Substitutions in a nanobody designed against a Mor transcription activator domain-containing protein

The starting design is a 118-residue nanobody (VHH) that sits against a largely helical surface of its target, using all three CDR loops and part of its framework. The target is a Mor transcription activator domain-containing protein from Candidatus Lambdaproteobacteria, and the sequence used may be one domain of it. Every structure and binding effect described here is predicted by computation, not measured.

Target sequence: MLEELIEILGHEATLKLVQRFGGTALYIPQNPQANHPLTLTIGEQGAALLSSYFGGENLYLPLGRKWARELQRERIHELRSSAVPLTEIAKSVGCTTRWVRMVLKDYSPNPINQPQPPL

Starting design: EVQLQASGGGLVQPGGSLRLSCAASGITSGIIVMSWYRQAPGKQREVVATITSSGRTKYQDSVEGRFTISRDMAKNTVYLQMNSLKPEDTAVYFCNARLDGGFGKDYWGQGTQVTVSS

Structure prediction before any mutation:
Amino acid sequence: MLEELIEILGHEATLKLVQRFGGTALYIPQNPQANHPLTLTIGEQGAALLSSYFGGENLYLPLGRKWARELQRERIHELRSSAVPLTEIAKSVGCTTRWVRMVLKDYSPNPINQPQPPL
Amino acid sequence: EVQLQASGGGLVQPGGSLRLSCAASGITSGIIVMSWYRQAPGKQREVVATITSSGRTKYQDSVEGRFTISRDMAKNTVYLQMNSLKPEDTAVYFCNARLDGGFGKDYWGQGTQVTVSS
Repeated sequence: MLEELIEILGHEATLKLVQRFGGTALYIPQNPQANHPLTLTIGEQGAALLSSYFGGENLYLPLGRKWARELQRERIHELRSSAVPLTEIAKSVGCTTRWVRMVLKDYSPNPINQPQPPL
Repeated sequence: EVQLQASGGGLVQPGGSLRLSCAASGITSGIIVMSWYRQAPGKQREVVATITSSGRTKYQDSVEGRFTISRDMAKNTVYLQMNSLKPEDTAVYFCNARLDGGFGKDYWGQGTQVTVSS
């Protein structure tokens, strides 16, 4: 389920969805209105994509903080491996640069060949 | 930055076919979904077809069986094969690329006109 959501919506929108509706069965309307909680959470285009794939269904979203954090950690590592600057990583996943650095400390840089993360 | 170049529109008779293409350029590694939307005069823009980076497709009910979305991953290009065209398919067609990332943005191509008229 979460892998399908990431495939369709991306990590940021999926994290928002889990944070907002985690631990519930979320009904996905066929044509979400602009004021629907789904649209307010992931935007018009995200809601349109979700309805394309899951309109008329109930999605169970896992109860969320641990799972959201694991998705976020995974995405941080992916973006760093693509040489995205740390400030852009933080913006991308919706967290602080400090948190990005903490997650990446499992990254084993060679000091000769790797820049230090910004503080 | 992603730039999208859409092409392939035109005038066609009912029952005819067209193939739209949308080439993505720039920093495309973050694209997770490419989609075709359309907007008819006086109507809201609507999703016609989507394709994910893993190749999963979805179609609007009114076009399923007639339209096929596909892509060439080497060229970062998505296609919409439109068969059995009806006057109701007349619209401006837009391609969209959704990126996974902190900018969280959808990028749009220029519209291409499709007109189905006898």

Numbering runs sequentially along each chain, not by an antibody scheme. In the binder's CDR1, Ile32 and Val33 rest against target Leu9 and Ile8. CDR2 meets target Glu4, Glu7 and Tyr53, while CDR3 reaches target Leu9, Gly10, His11 and Arg75. Binder Tyr37, Asp106 and Trp108 gather around target Gln45. Each variant is made from and compared with the baseline, the best design so far.

The first variant combines Gly101Phe, Gly102Phe, Phe103Tyr and Gly104Leu in CDR3. The three glycines only graze target Glu12, with Gly101 also near target Arg75, and Phe103 has no steady partner. Computed binding goes down sharply, and the binder cannot be placed with confidence. The loop may need the small size or flexibility of at least one glycine.

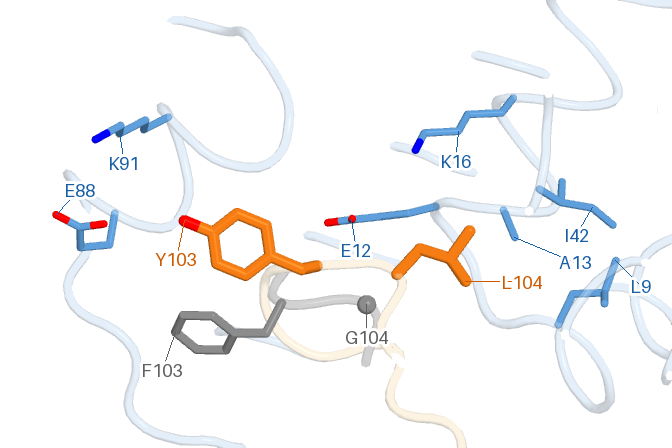
Phe103Tyr and Gly104Leu near target Glu12, Lys16 and Ile42, with old side chains in gray, new ones in orange and target residues in blue. Dashes in these pictures mark polar contacts in a single prediction; the discussion ignores those that don't recur across predictions.

Arg56Pro, Arg98Asn and Asp100Glu are tested together. Binder Arg56 forms a salt bridge with target Glu4 and contacts target Tyr53, and binder Arg98 hydrogen bonds to the backbone of target Leu9. Binder Asp100 hydrogen bonds to target His11 and pairs with target Arg75. The result is a large fall in computed binding, with no reliable pose. Several polar contacts are put at risk at once, so no single substitution can be blamed.

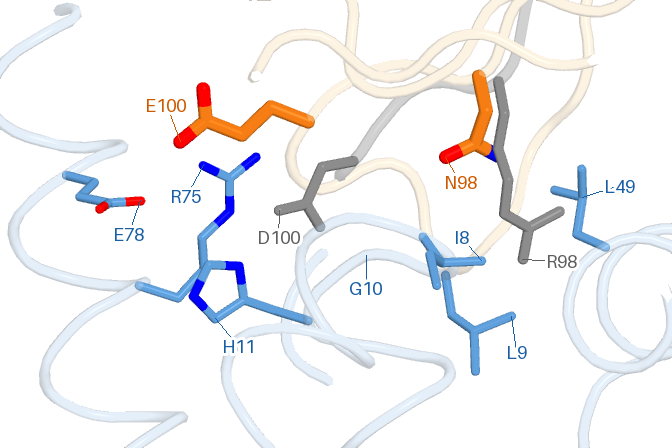
Asp100Glu and Arg98Asn, laid onto the baseline pose, near target Leu9, His11 and Arg75.

Another variant joins Arg98Lys to Gly101Phe and Phe103Tyr. Of the original residues, only the arginine has a firm contact, with the backbone of target Leu9. Computed binding drops steeply, and no dependable arrangement emerges. Lysine keeps the charge but lacks arginine's broad hydrogen-bonding head, which may matter, although the aromatic substitutions could also be responsible.

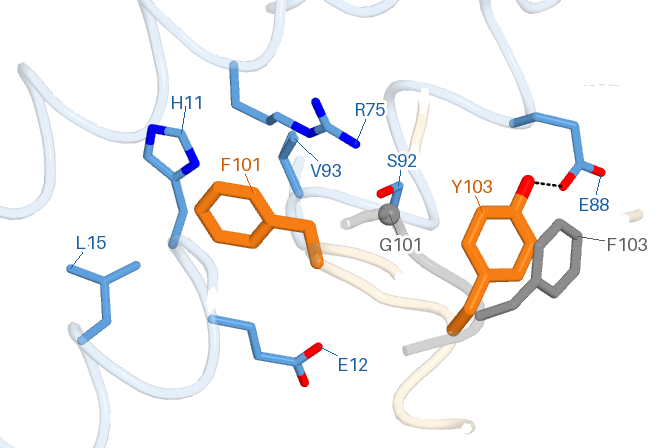
Phe103Tyr and Gly101Phe near target Glu12, Arg75 and Ser92.

Ser35Met replaces a CDR1 serine that just brushes target Leu49. Computed binding goes down, and the binder's placement becomes uncertain. There may be too little room for the longer methionine.

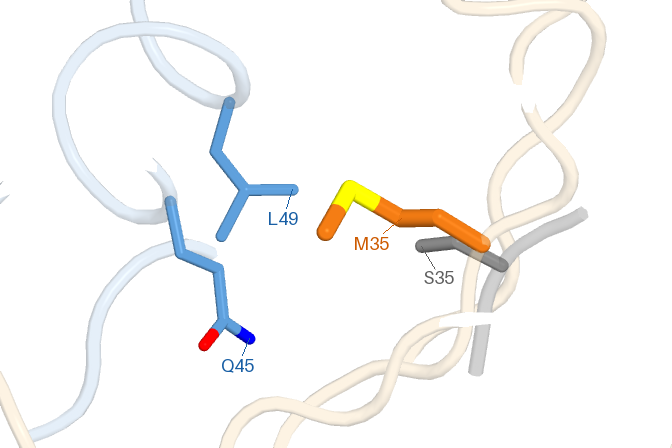
Ser35Met beside target Gln45 and Leu49.

Arg98Asn, Gly101Gln, Phe103Leu and Asp106Ser alter CDR3 together. The steady contacts here are from Arg98 to the backbone of target Leu9 and from Asp106 to target Gln45. This variant has lower computed binding than the baseline. The new Asn98 lies against target Gln45 and Leu49, Ser106 stays on target Gln45, and the other two replacements scarcely reach the target. Loss of the arginine's hydrogen bond is one plausible cause.

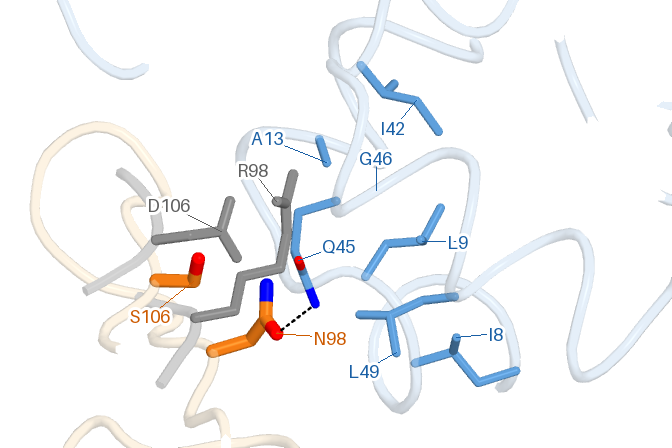
Arg98Asn and Asp106Ser near target Leu9, Gln45 and Leu49.

Gly102Leu changes a single CDR3 glycine that lightly touches target Glu12. Computed binding falls far, leaving no trustworthy pose. So slight a contact cannot account for the loss, which suggests that the leucine crowds the interface or distorts the loop.

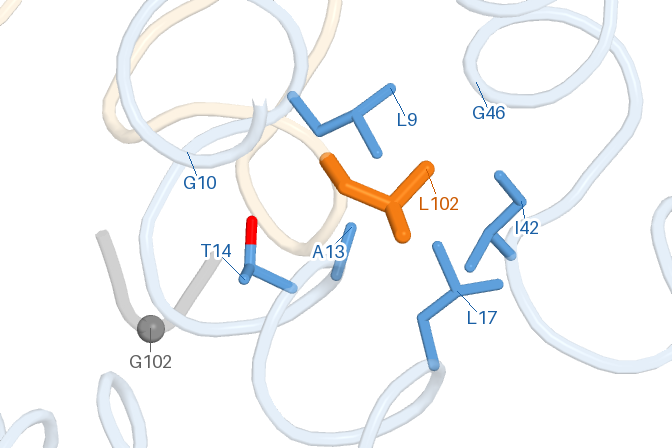
Gly102Leu, laid onto the baseline pose, among target Leu9, Ala13 and Ile42.

In CDR2, Ser54Lys replaces a serine that hydrogen bonds to target Glu7. A large decrease in computed binding follows, and the complex is no longer confidently modelled. Although lysine complements the glutamate's charge, a short hydroxyl at the proper distance apparently serves better.

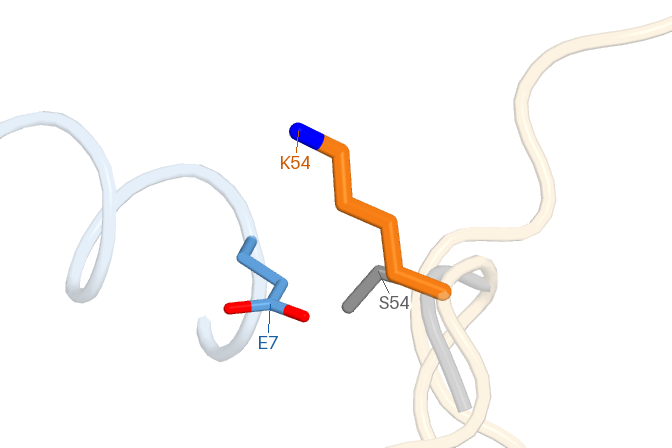
Ser54Lys, laid onto the baseline pose, beside target Glu7.

Gly102Ile puts a branched side chain on the binder glycine that grazes target Glu12. Computed binding goes down heavily, without a secure pose. Leucine and isoleucine thus behave alike, consistent with a position that has little room or needs a backbone shape favored by glycine.

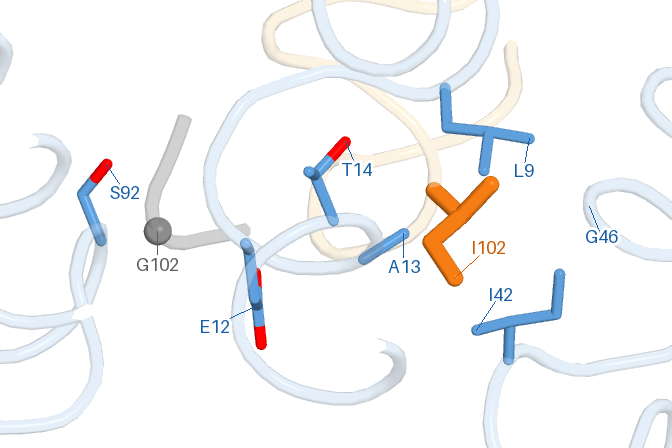
Gly102Ile, laid onto the baseline pose, near target Glu12, Ala13 and Ile42.

Ile32Tyr, Thr50Met and Asp100His change one residue in each CDR. Ile32 rests on target Leu9, Thr50 hydrogen bonds to target Tyr53, and Asp100 engages target Gly10, His11 and Arg75. Computed binding is much lower, and the binder's position is unresolved. Losing the threonine hydroxyl, losing the aspartate charge and adding bulk in CDR1 could each contribute.

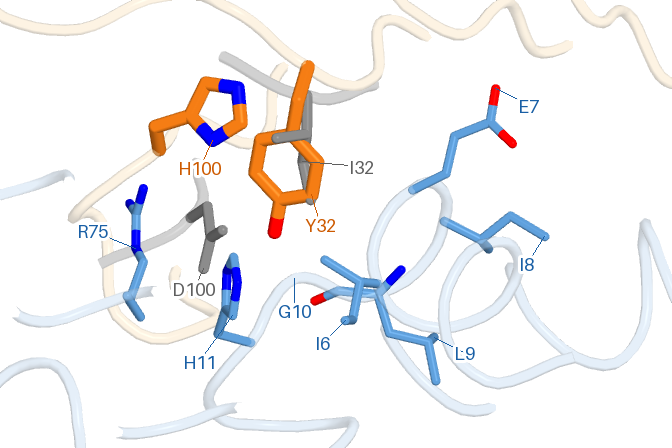
Asp100His and Ile32Tyr, laid onto the baseline pose, near target Leu9, His11 and Arg75.

Ser53Arg changes a CDR2 residue with no steady target contact. Computed binding goes up, and this variant becomes the baseline. The arginine has no steady partner either. Elsewhere, framework Val47 gains a contact with target Ala48, while binder Ile32 loses its contact with target Leu9. The contacts do not explain the gain, though added positive charge on the loop facing target Glu4 and Glu7 may help at a distance.

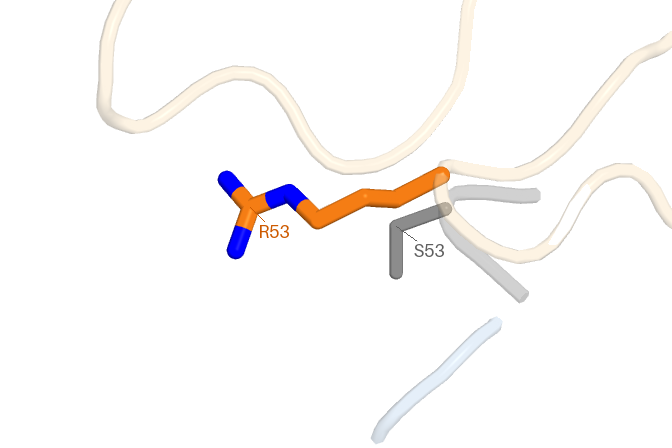
Ser53Arg, with no target residue close enough to be drawn.

Thr28Ile, Val33Leu, Gly101Tyr and Asp106Asn are added to the design carrying Arg53. In that baseline, Val33 touches target Ile8 and Asp106 touches target Gln45, while Thr28 and Gly101 hold no steady contact. The combination raises computed binding, and all four substitutions are carried forward. Leu33 spans target Ile8 and Leu49, Tyr101 reaches target Leu79, and Asn106 remains on target Gln45. Binder Ile32 returns to target Leu9, and binder Val47 meets target Ser52. Target Gln45 has a hydrogen bond from binder Tyr37 but loses its contact with binder Trp108. Broader hydrophobic packing is a likely reason, although no substitution is tested alone.

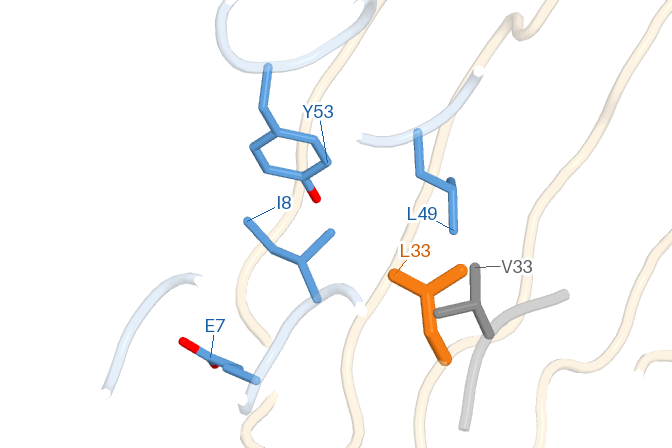
Val33Leu near target Ile8, Leu49 and Tyr53.

The next variant carries Gly30Phe, Arg98Pro, Gly102Asn and Phe103Asp. In the new baseline, Gly30 has no steady partner, while Arg98 hydrogen bonds to target Gln45 and the target Leu9 backbone and lies against target Leu49. The backbones of Gly102 and Phe103 bond to target Glu12, the former also to target Ser92, and the phenylalanine rests on target Lys16, Lys91 and Ser92. Computed binding goes down markedly. The pose shifts, Pro98 retains only target Leu49, and the other new residues make no steady contact. Binder Tyr37 also loses its bond to target Gln45. The substitutions probably disrupt the CDR3 shape that supports this network.

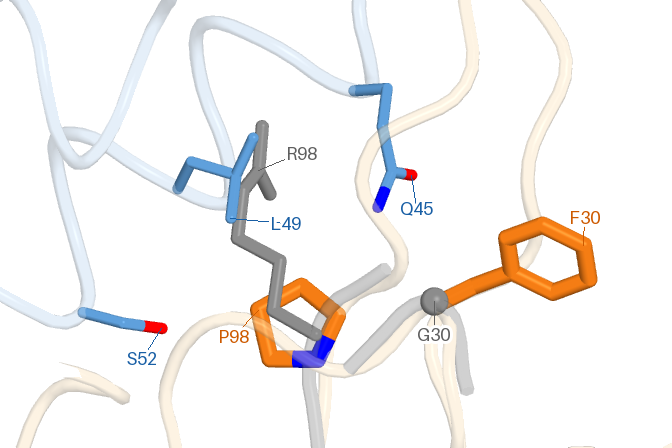
Arg98Pro and Gly30Phe, with the old binder laid onto the new pose and target Gln45, Leu49 and Ser52 drawn.

Arg98Tyr alone replaces the binder arginine that links target Leu9 and Gln45 by hydrogen bonds. It brings computed binding down by a wide margin. The ring fits against target Leu9, Gln45, Gly46 and Leu49 but makes neither bond. Binder Lys58 gains target Ser52, whereas binder Val47 leaves target Ala48 and Ser52, and binder Asn96 loses a bond to target Gln45. In this loop, the added packing seems not to repay the lost polar contacts.

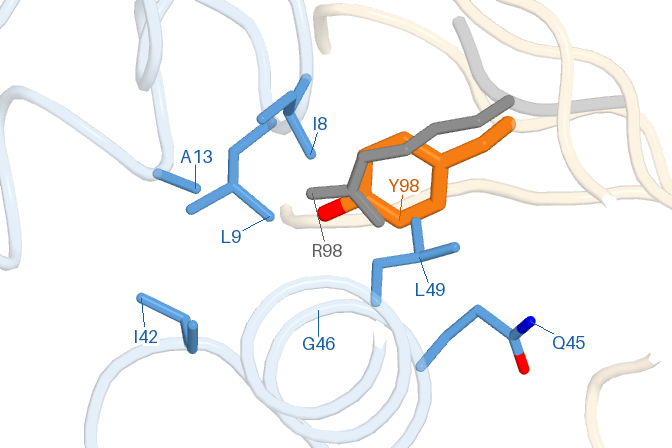
Arg98Tyr among target Leu9, Gln45, Gly46 and Leu49.

Arg98Asn places a short polar side chain at the same site, where arginine reaches target Leu9, Gln45 and Leu49. Computed binding ends up far below the baseline. Asparagine keeps only a hydrogen bond to target Gln45, and binder Phe103 loses target Lys91. The side chain is probably too short to span the site.

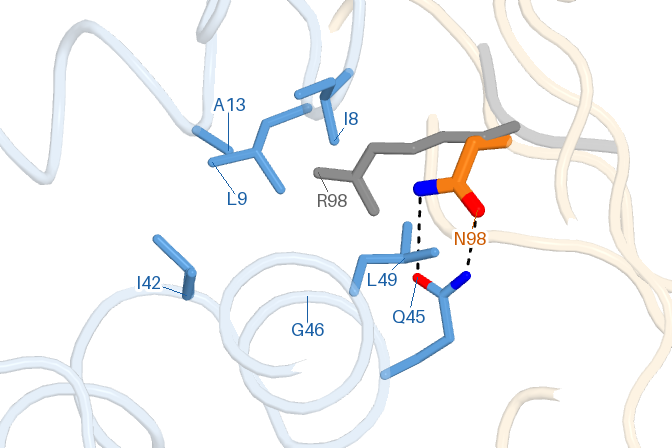
Arg98Asn among target Leu9, Gln45 and Leu49.

Ile32Gln makes the CDR1 residue resting on target Leu9 polar. There is a steep drop in computed binding, and no pose is well supported. An amide is a poor partner for leucine. However, the Ser53Arg variant gains computed binding without this contact, so the isoleucine may also support the binder's own loop structure.

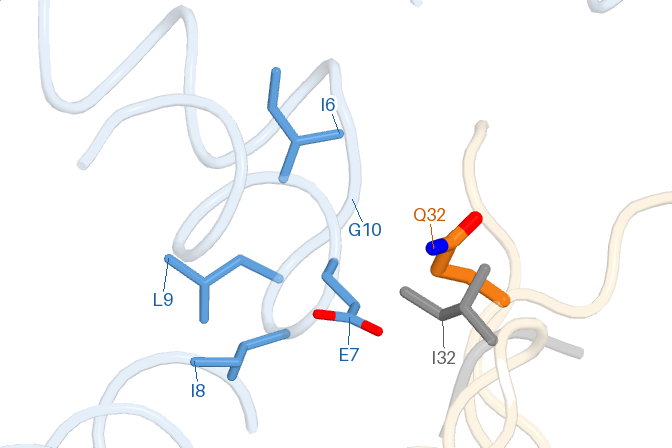
Ile32Gln near target Ile8, Leu9 and Gly10.

Ile32Val, Arg98Met and Asp100Tyr are introduced together. The isoleucine and arginine both contact target Leu9, and the aspartate bonds to target His11 and Arg75 while lying near the like-charged target Glu78. Computed binding goes down greatly, and the binder has no clear placement. Any relief of charge repulsion is presumably outweighed by lost hydrogen bonds, the lost salt bridge or altered packing.

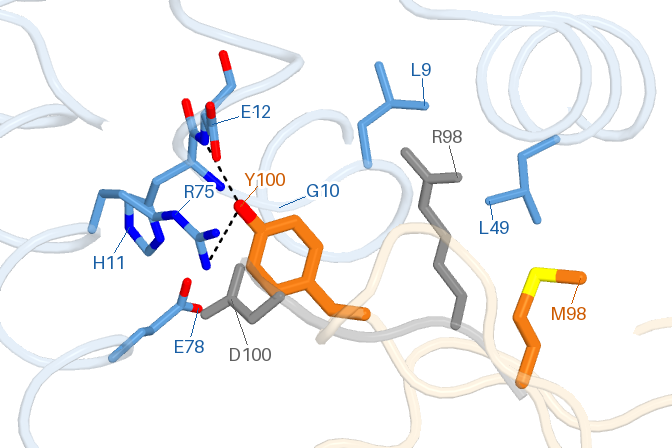
Asp100Tyr and Arg98Met near target Leu9, His11, Arg75 and Glu78.

Arg98Tyr is then combined with Tyr101Gly and Gly104Asp. In the baseline, Arg98 bonds to target Leu9 and Gln45, Tyr101 rests on target Leu79, and Gly104 only skims target Glu12 and Gln45. Computed binding rises, making this the new baseline. Tyr98 covers target Leu9, Gln45, Gly46 and Leu49, while the restored Gly101 hardly meets the target. Asp104 forms a backbone-to-backbone hydrogen bond with target Ile42 and also bonds to the backbone of target Glu44, Gln45 and Gly46. These three residues begin a helix, where free backbone NH groups suit a carboxylate. Binder Phe103 gains target Ile42 and gives up its bond to target Glu12, whose backbone now bonds to binder Asp100. Because Arg98Tyr alone lowers computed binding, the gain depends on one or both accompanying substitutions, plausibly through the aspartate capping the helix.

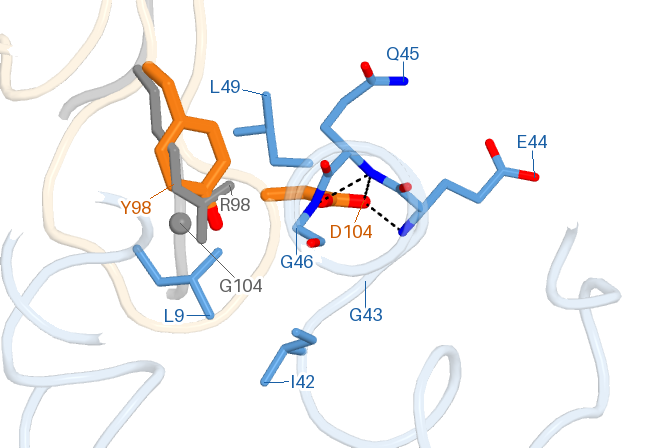
Arg98Tyr and Gly104Asp near target Leu9, Ile42, Glu44, Gln45 and Gly46.

Asp104Arg reverses the charge of the binder residue bonded to target Ile42 and to the helix beginning at target Glu44. Computed binding goes down sharply, and the aspartate is kept. The arginine finds no steady contact, and the binder adopts a different pose. This supports the capping interpretation, since a long, positive side chain cannot accept those backbone hydrogen bonds.

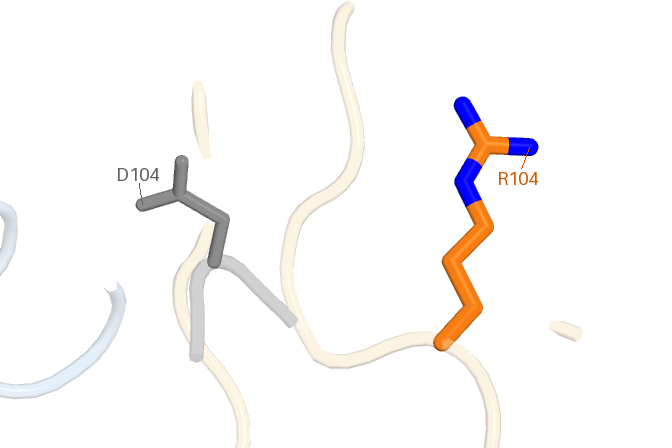
Asp104Arg, with the old binder laid onto the new pose and no target residue close enough to be drawn.

The best design overall carries Thr28Ile, Val33Leu, Ser53Arg, Arg98Tyr, Gly104Asp and Asp106Asn, with position 101 back at its original glycine. Its computed binding is far above that of the starting design, and its interface is predicted with moderate confidence.

Final design: EVQLQASGGGLVQPGGSLRLSCAASGIISGIILMSWYRQAPGKQREVVATITRSGRTKYQDSVEGRFTISRDMAKNTVYLQMNSLKPEDTAVYFCNAYLDGGFDKNYWGQGTQVTVSS

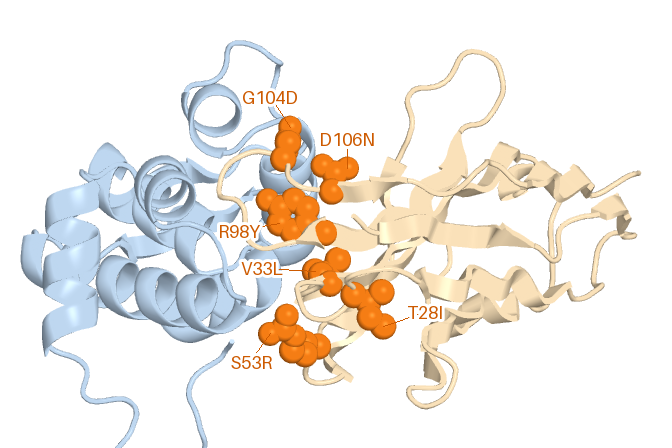
The final complex, with the target in pale blue, the binder in pale orange and side chains that differ from the start as orange spheres.

Against this target, the predictions favor short acidic side chains at two CDR3 positions: Asp100 against target His11 and Arg75, and Asp104 at the helix beginning with target Glu44. They also favor hydrophobic cover of target Ile8, Leu9 and Leu49, supplied by binder Ile32, Leu33 and Tyr98. Binder position 98 depends on context: arginine outperforms the single substitutions tried, and tyrosine is favored only in the variant that also brings Gly101 and Asp104.

In CDR2, the favored design keeps small hydroxyl residues, with Thr50 on target Tyr53 and Thr52 and Ser54 on target Glu7. It pairs Arg56 with target Glu4 and carries Arg53 outside the direct contacts. Binder Tyr37, Asn106 and Trp108 surround target Gln45, and binder Phe103 lies on target Ile42, though their separate contributions are untested. In the binder, the predictions argue against bulky aliphatic residues at 102, methionine at 35, glutamine at 32 and asparagine at 98. They also disfavor long positive side chains at 54 and 104, where short polar ones make well-placed hydrogen bonds.